Side-chain swaps in a minibinder against a Mycobacteriaceae ATP-binding protein

The target is an ATP-binding protein from Mycobacteriaceae, or possibly one domain of it.

Target sequence: MHGQWSGEPLTAFGRRSRYDRTLTADAASATHTRIDFAAWLQRHFWLREQQLSDMVLAVNEALANAVEFAYLDTAGAGTVALAATYTDDTDTLAVTITDGGRWAARSATPRPGHRGRGLILMRALADDTQIDTSASGTRVLLRWTHLVTHGS

Starting binder sequence: MKLSKKRRRKMKEKIIKRFAKKLRILFGDKPFSDLSEEDIRELRRRAFFLFTVFGFTPEEIEKVIKKILK

Co-folded model of the target and the binder:
Amino acid sequence: MHGQWSGEPLTAFGRRSRYDRTLTADAASATHTRIDFAAWLQRHFWLREQQLSDMVLAVNEALANAVEFAYLDTAGAGTVALAATYTDDTDTLAVTITDGGRWAARSATPRPGHRGRGLILMRALADDTQIDTSASGTRVLLRWTHLVTHGS
Amino acid sequence: MKLSKKRRRKMKEKIIKRFAKKLRILFGDKPFSDLSEEDIRELRRRAFFLFTVFGFTPEEIEKVIKKILK
Repeated sequence: MHGQWSGEPLTAFGRRSRYDRTLTADAASATHTRIDFAAWLQRHFWLREQQLSDMVLAVNEALANAVEFAYLDTAGAGTVALAATYTDDTDTLAVTITDGGRWAARSATPRPGHRGRGLILMRALADDTQIDTSASGTRVLLRWTHLVTHGS
Repeated sequence: MKLSKKRRRKMKEKIIKRFAKKLRILFGDKPFSDLSEEDIRELRRRAFFLFTVFGFTPEEIEKVIKKILK
């Protein structure tokens, strides 16, 4: 895709509003990434404390699911991809957490409490939550609208 | 931009209140004092993950958790 034309000055944030991180599916990597992502949010958006709190908690639930459940029957640690894209036209941040594991296929019977609570919490904390599970992994989409950037 | 000591404390109080409010989603109307050991462990994990982002020390986080569970 060709870059944007601009008849107006562009801020560094308004054109490249993206965060991308691939991490090992373990607790230490998730903790580091969570802190790093929160700092990225604070650098780029005017967030009230409650907004930041909700976003961090929701992303943490998705990361925890991937770290704890995606690779339980897999030799070695897997990977998790965290990506965030802000779209100026809609003032919307879309965050995806993607793993290559099979945490949904691992259990013939769902285990209420562990997975259900995290999903319920994500849906309560984000404006939109979508979860797509397949043989190749799980993708969680969390979306927040009406964000205000630091774009002067 | 660094917050003043007073504004930082007020920010932390808001985060604590917000966290407690969201815990109701997880645990319904059960008093936090009645949580199981597993639920307490999960509450503690979520508290540490969240509050570290807002500059709480581990000691502050432990005090907050104890207060919530009373």

All structures and outcomes here are predictions from a structural model, unverified by experiment.

1. Might the I25Y variant be expected to bind the target more poorly? Result: No; binding should be similar. In binder helix 1, Ile25 rests against target Ala124. The larger tyrosine also reaches target Ile120, without evident benefit. The parent sequence, meaning the best design so far, stays unchanged.

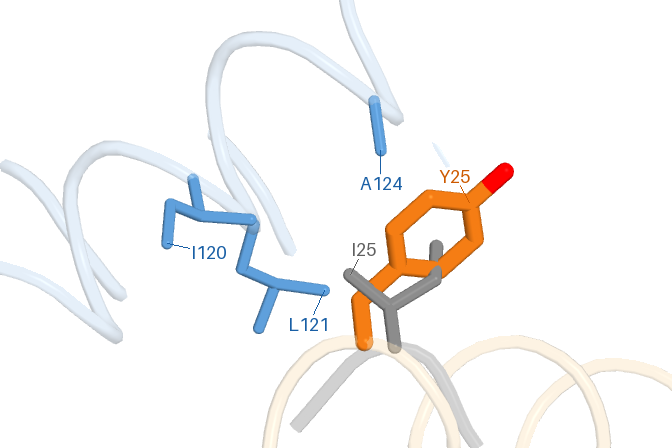
I25Y near target Ile120, Leu121 and Ala124, with the old side chain gray, the new one orange and target residues blue. Here and below, any dashes link polar atoms that lie close in one sampled model; the discussion ignores those that don't recur across predictions.

2. Is the R46H variant predicted to strengthen or weaken binding? Result: Predicted to weaken it greatly. Arg46, in binder helix 2, lies against target Leu57 and forms a salt bridge with target Glu61. Histidine, shorter and mostly uncharged, probably cannot sustain that pairing, and the variant has no reliable docked structure.

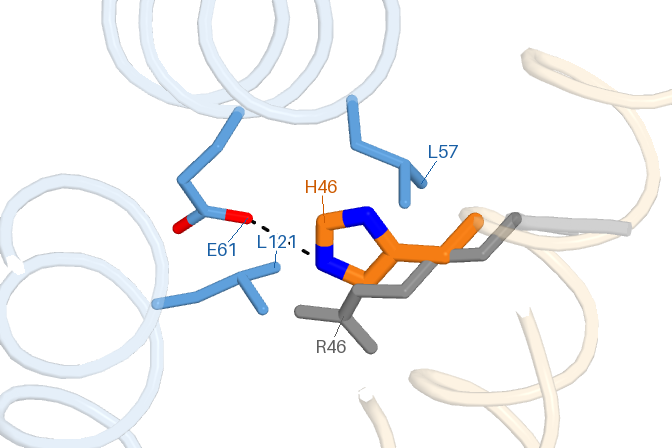
R46H with target Leu57, Glu61 and Leu121.

3. If the parent sequence acquires F27H+R46Q, which way would predicted binding move? Result: Sharply downward, most likely. Phe27 in binder helix 1 normally meets target Arg117, while glutamine removes the charge facing target Glu61. The model cannot place this binder with confidence, and the effects of the two swaps cannot be separated.

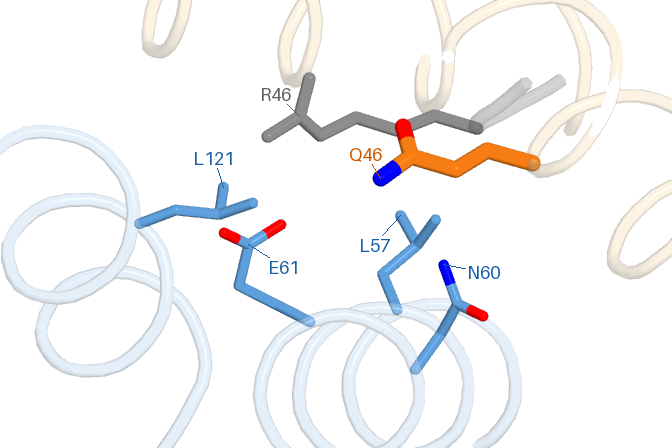
R46Q with target Leu57, Asn60, Glu61 and Leu121.

4. Might the F27Y variant be expected to bind more poorly? Result: No; similar binding is expected. Either ring leans on target Arg117, suggesting that the added hydroxyl matters little. Binder Arg46 gains contact with target Leu121, but the swap is not kept.

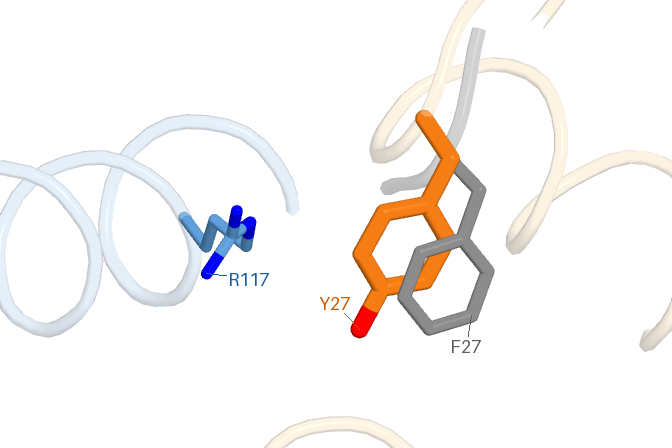
F27Y beside target Arg117.

5. Is R18Q+F54Q predicted to strengthen or weaken binding? Result: Predicted to weaken it severely. In the parent sequence, Arg18 of helix 1 touches target Gln50 and pairs with Asp54, while Phe54 of helix 2 covers target Leu52 and Ser53. The variant's placement is uncertain; losing the charge, the ring or both could be responsible.

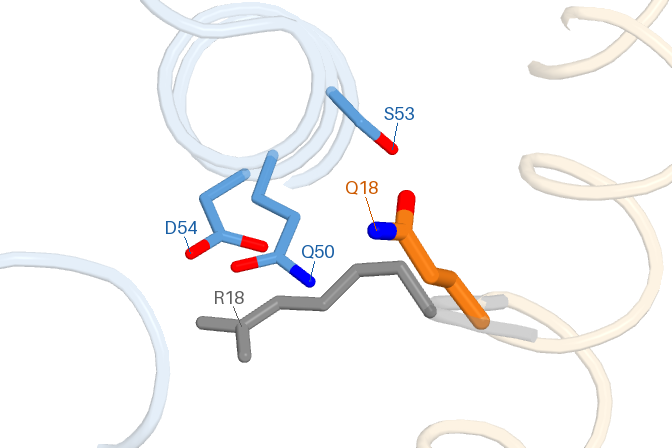
R18Q with target Gln50, Ser53 and Asp54.

6. Supposing the parent sequence acquires M11G+F54R, where would predicted binding go? Result: Far downward, most likely. Glycine removes a helix 1 side chain that touches target Glu49 and may loosen that helix, while arginine puts a charge where the binder meets target Leu52. No dependable complex emerges, and neither swap can be blamed alone.

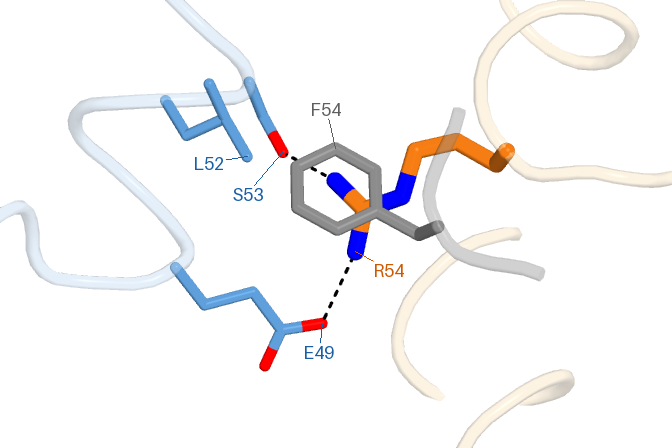
F54R with target Glu49, Leu52 and Ser53.

7. Might the E42H variant be expected to bind more poorly? Result: Yes, poorer binding is expected. Glu42 in binder helix 2 only grazes target His114 and Arg117. Histidine settles against His114, and binder Phe49 gains a backbone hydrogen bond to target Arg34. Losing a negative charge near Arg117 may outweigh these additions.

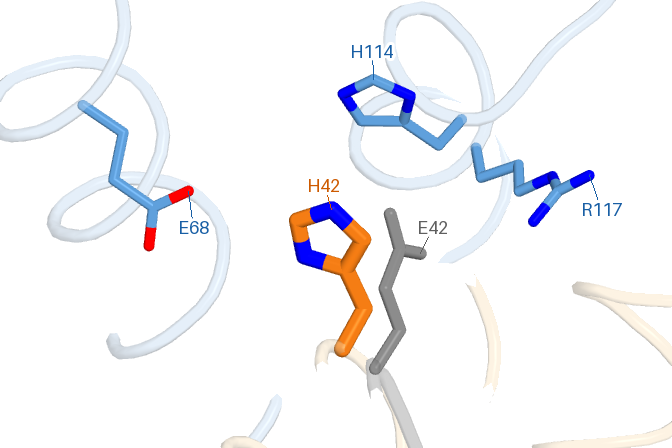
E42H with target Glu68, His114 and Arg117.

8. Is D39E predicted to strengthen or weaken binding? Result: Predicted to strengthen it, and the swap joins the parent sequence. Asp39 in binder helix 2 forms a salt bridge with target Arg117, which the longer glutamate only brushes here. Binder Glu42 now lies against Arg117 and takes up the bridge, while binder Glu38 loses its hydrogen bond to target His114. The benefit may therefore come through a neighbor.

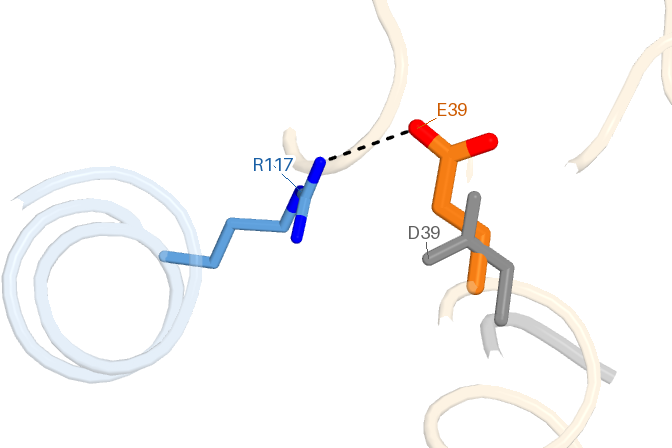
D39E beside target Arg117.

9. If the parent sequence acquires I25Q, which direction would predicted binding move? Result: Downward, most likely. Binder Ile25 now contacts target Leu121 and Ala124, whereas glutamine scarcely reaches Ala124. Binder Lys22 gains a hydrogen bond to that alanine's backbone, but binder Glu42 fits less closely against target Arg117. A polar amide seems ill suited to this nonpolar patch.

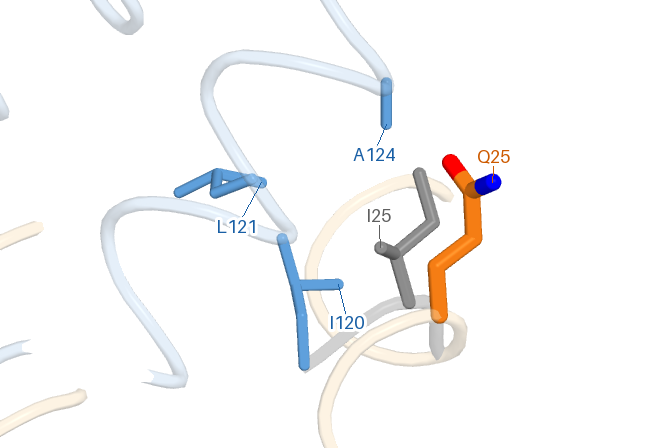
I25Q with target Ile120, Leu121 and Ala124.

10. Might the F54H variant be expected to bind more poorly? Result: Yes, much poorer binding is expected. Histidine keeps phenylalanine's contact with target Leu52, reaches Glu49 and hydrogen-bonds to Ser53. Despite gains elsewhere, including a salt bridge from binder Lys22 to target Asp54, binder Arg46 and Leu50 lose packing against target Glu61 and Val56, respectively. New polar bonds apparently cannot replace the fit of a nonpolar ring.

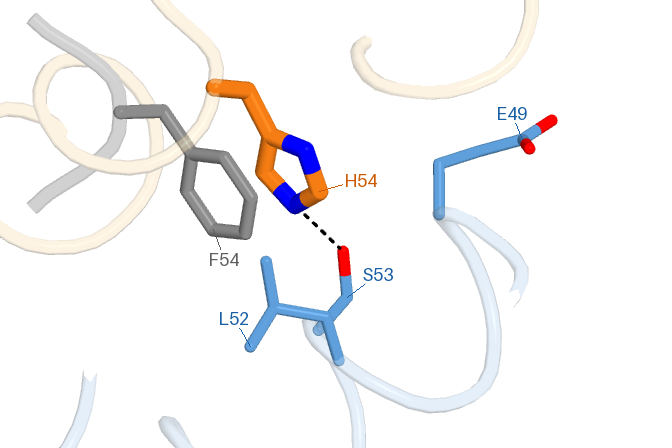
F54H with target Glu49, Leu52 and Ser53.

11. Is R46T predicted to strengthen or weaken binding? Result: Predicted to weaken it greatly, leaving the binding arrangement unresolved. Threonine has neither the reach nor the charge that lets binder Arg46 pair with target Glu61, which probably explains the loss.

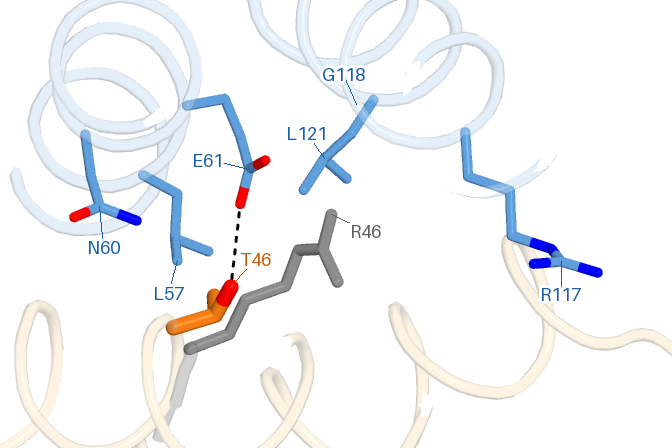
R46T with target residues including Leu57, Glu61 and Leu121.

12. Were the parent sequence to acquire F54L, where would predicted binding go? Result: Steeply downward, most likely. Leucine retains target Leu52 but gives up the ring's contact with Ser53, and binder Glu42 loses packing against target Arg117. Nonpolar character alone seems insufficient, so the ring's size and shape probably matter too.

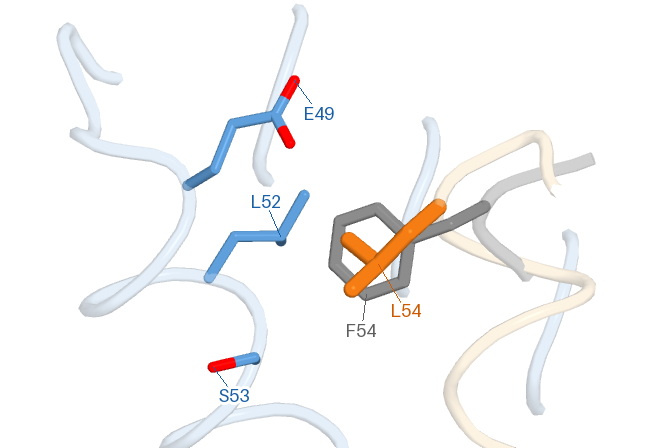
F54L with target Glu49, Leu52 and Ser53.

13. Might the R46A variant be expected to bind more poorly? Result: Yes, far poorer binding is expected, with no trustworthy placement on the target. Alanine suits helices well, so the missing long, charged side chain opposite target Glu61 is a likelier cause than a disturbed binder helix.

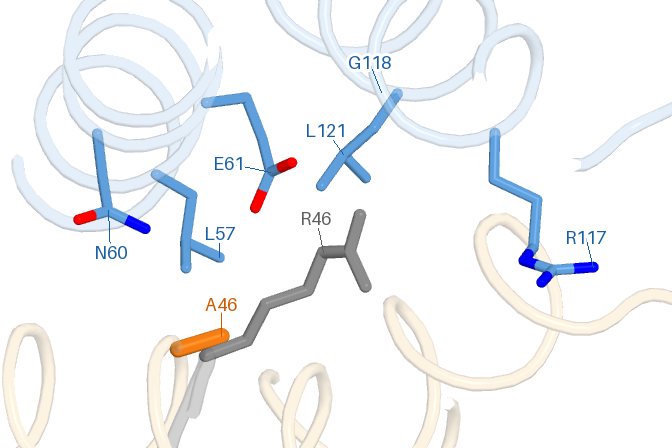
R46A with target residues including Leu57, Glu61 and Leu121.

14. Is R45K predicted to strengthen or weaken binding? Result: Predicted to strengthen it, and the swap is carried forward with D39E. At this position in binder helix 2, both arginine and lysine form a salt bridge with target Glu68, so the contacts do not explain the gain.

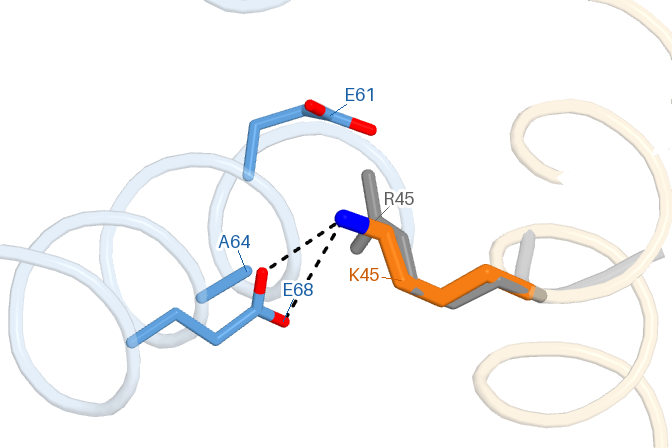
R45K with target Glu61, Ala64 and Glu68.

15. If the parent sequence acquires R18Y, which way would predicted binding move? Result: Far downward, most likely. Tyrosine keeps arginine's contact with target Gln50 and adds Glu49, but forfeits the salt bridge to target Asp54, plausibly the main cost. Binder Val53 also loses contact with target Ile35.

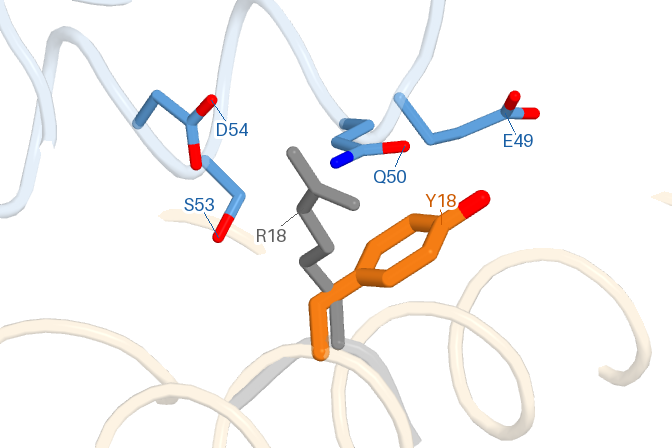
R18Y with target Glu49, Gln50, Ser53 and Asp54.

16. Might the R18H variant be expected to bind more poorly? Result: Yes, poorer binding is expected, though less so than in the previous round. Histidine touches target Gln50 and hydrogen-bonds to Asp54, perhaps partly replacing the salt bridge. Binder Phe54 gains contact with target Glu49, but binder Lys22 parts from target Leu57, and binder Val53 from target Arg34 and Ile35.

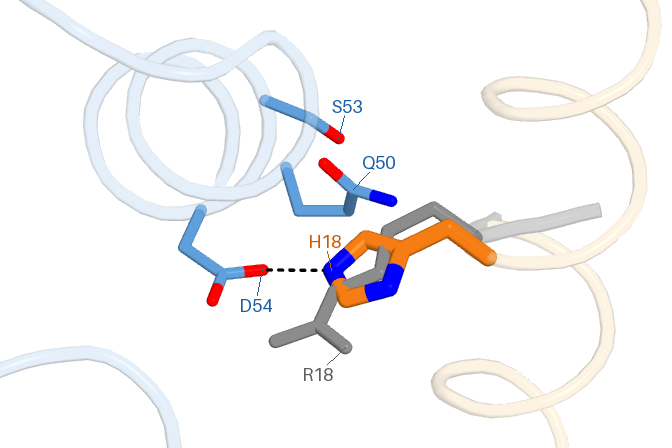
R18H with target Gln50, Ser53 and Asp54.

17. Is L26I+F49D predicted to strengthen or weaken binding? Result: Predicted to strengthen it, and both swaps are kept. In binder helix 1, Ile26 adds target Ile120 to leucine's contacts with Arg117 and Leu121. In helix 2, Phe49 touches target Arg34 and Asn60; aspartate gives up Asn60 but forms a salt bridge with Arg34. Binder Arg46 also gains target Leu121, while binder Leu50 loses target Ser53. Better packing, the new charge pair or both may outweigh the like charges now close together: binder Asp49 with target Glu68, and binder Lys45 with target Arg34. Neither swap is tested alone.

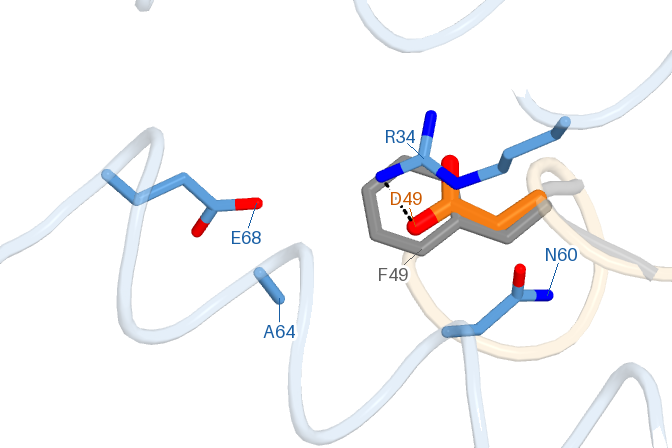
F49D with target Arg34, Asn60, Ala64 and Glu68.

The best design overall carries L26I+D39E+R45K+F49D. It is predicted to bind far better than the starting binder, through a confidently modelled interface.

Final binder sequence: MKLSKKRRRKMKEKIIKRFAKKLRIIFGDKPFSDLSEEEIRELRKRAFDLFTVFGFTPEEIEKVIKKILK

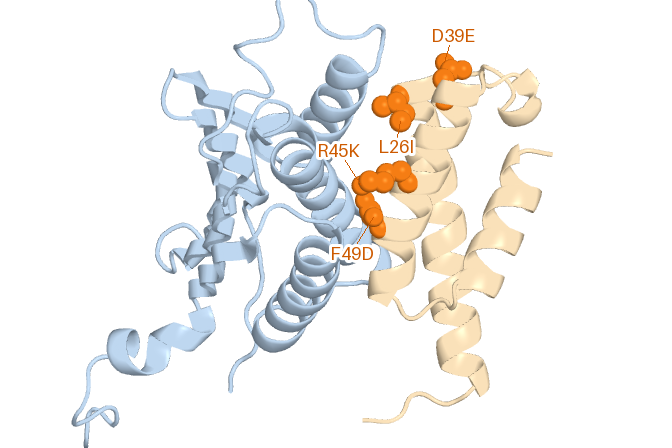
The whole final complex, with the target pale blue, the binder pale orange and side chains that differ from the start as orange spheres.

The predictions favor keeping three binder residues above all: Arg18 opposite target Asp54, Arg46 opposite target Glu61, and Phe54 over target Leu52 and Ser53. Every replacement tried at these positions lowers predicted binding, even those that add hydrogen bonds.

Around them, the predictions favor lysine at binder position 45, facing target Glu68, and glutamates at 39 and 42, both paired with target Arg117 in the final model. Binder position 25 accepts isoleucine or tyrosine against target Ala124, and position 27 accepts phenylalanine or tyrosine against target Arg117. Binder Ile26 and Asp49 are favored as a pair, meeting the target's nonpolar Ile120 and Leu121 and its positive Arg34, respectively. The binder swaps to avoid, by these predictions, are those that neutralize Arg18, Arg46 or Glu42, put a polar amide at 25, or trade Phe54 for something smaller or more polar.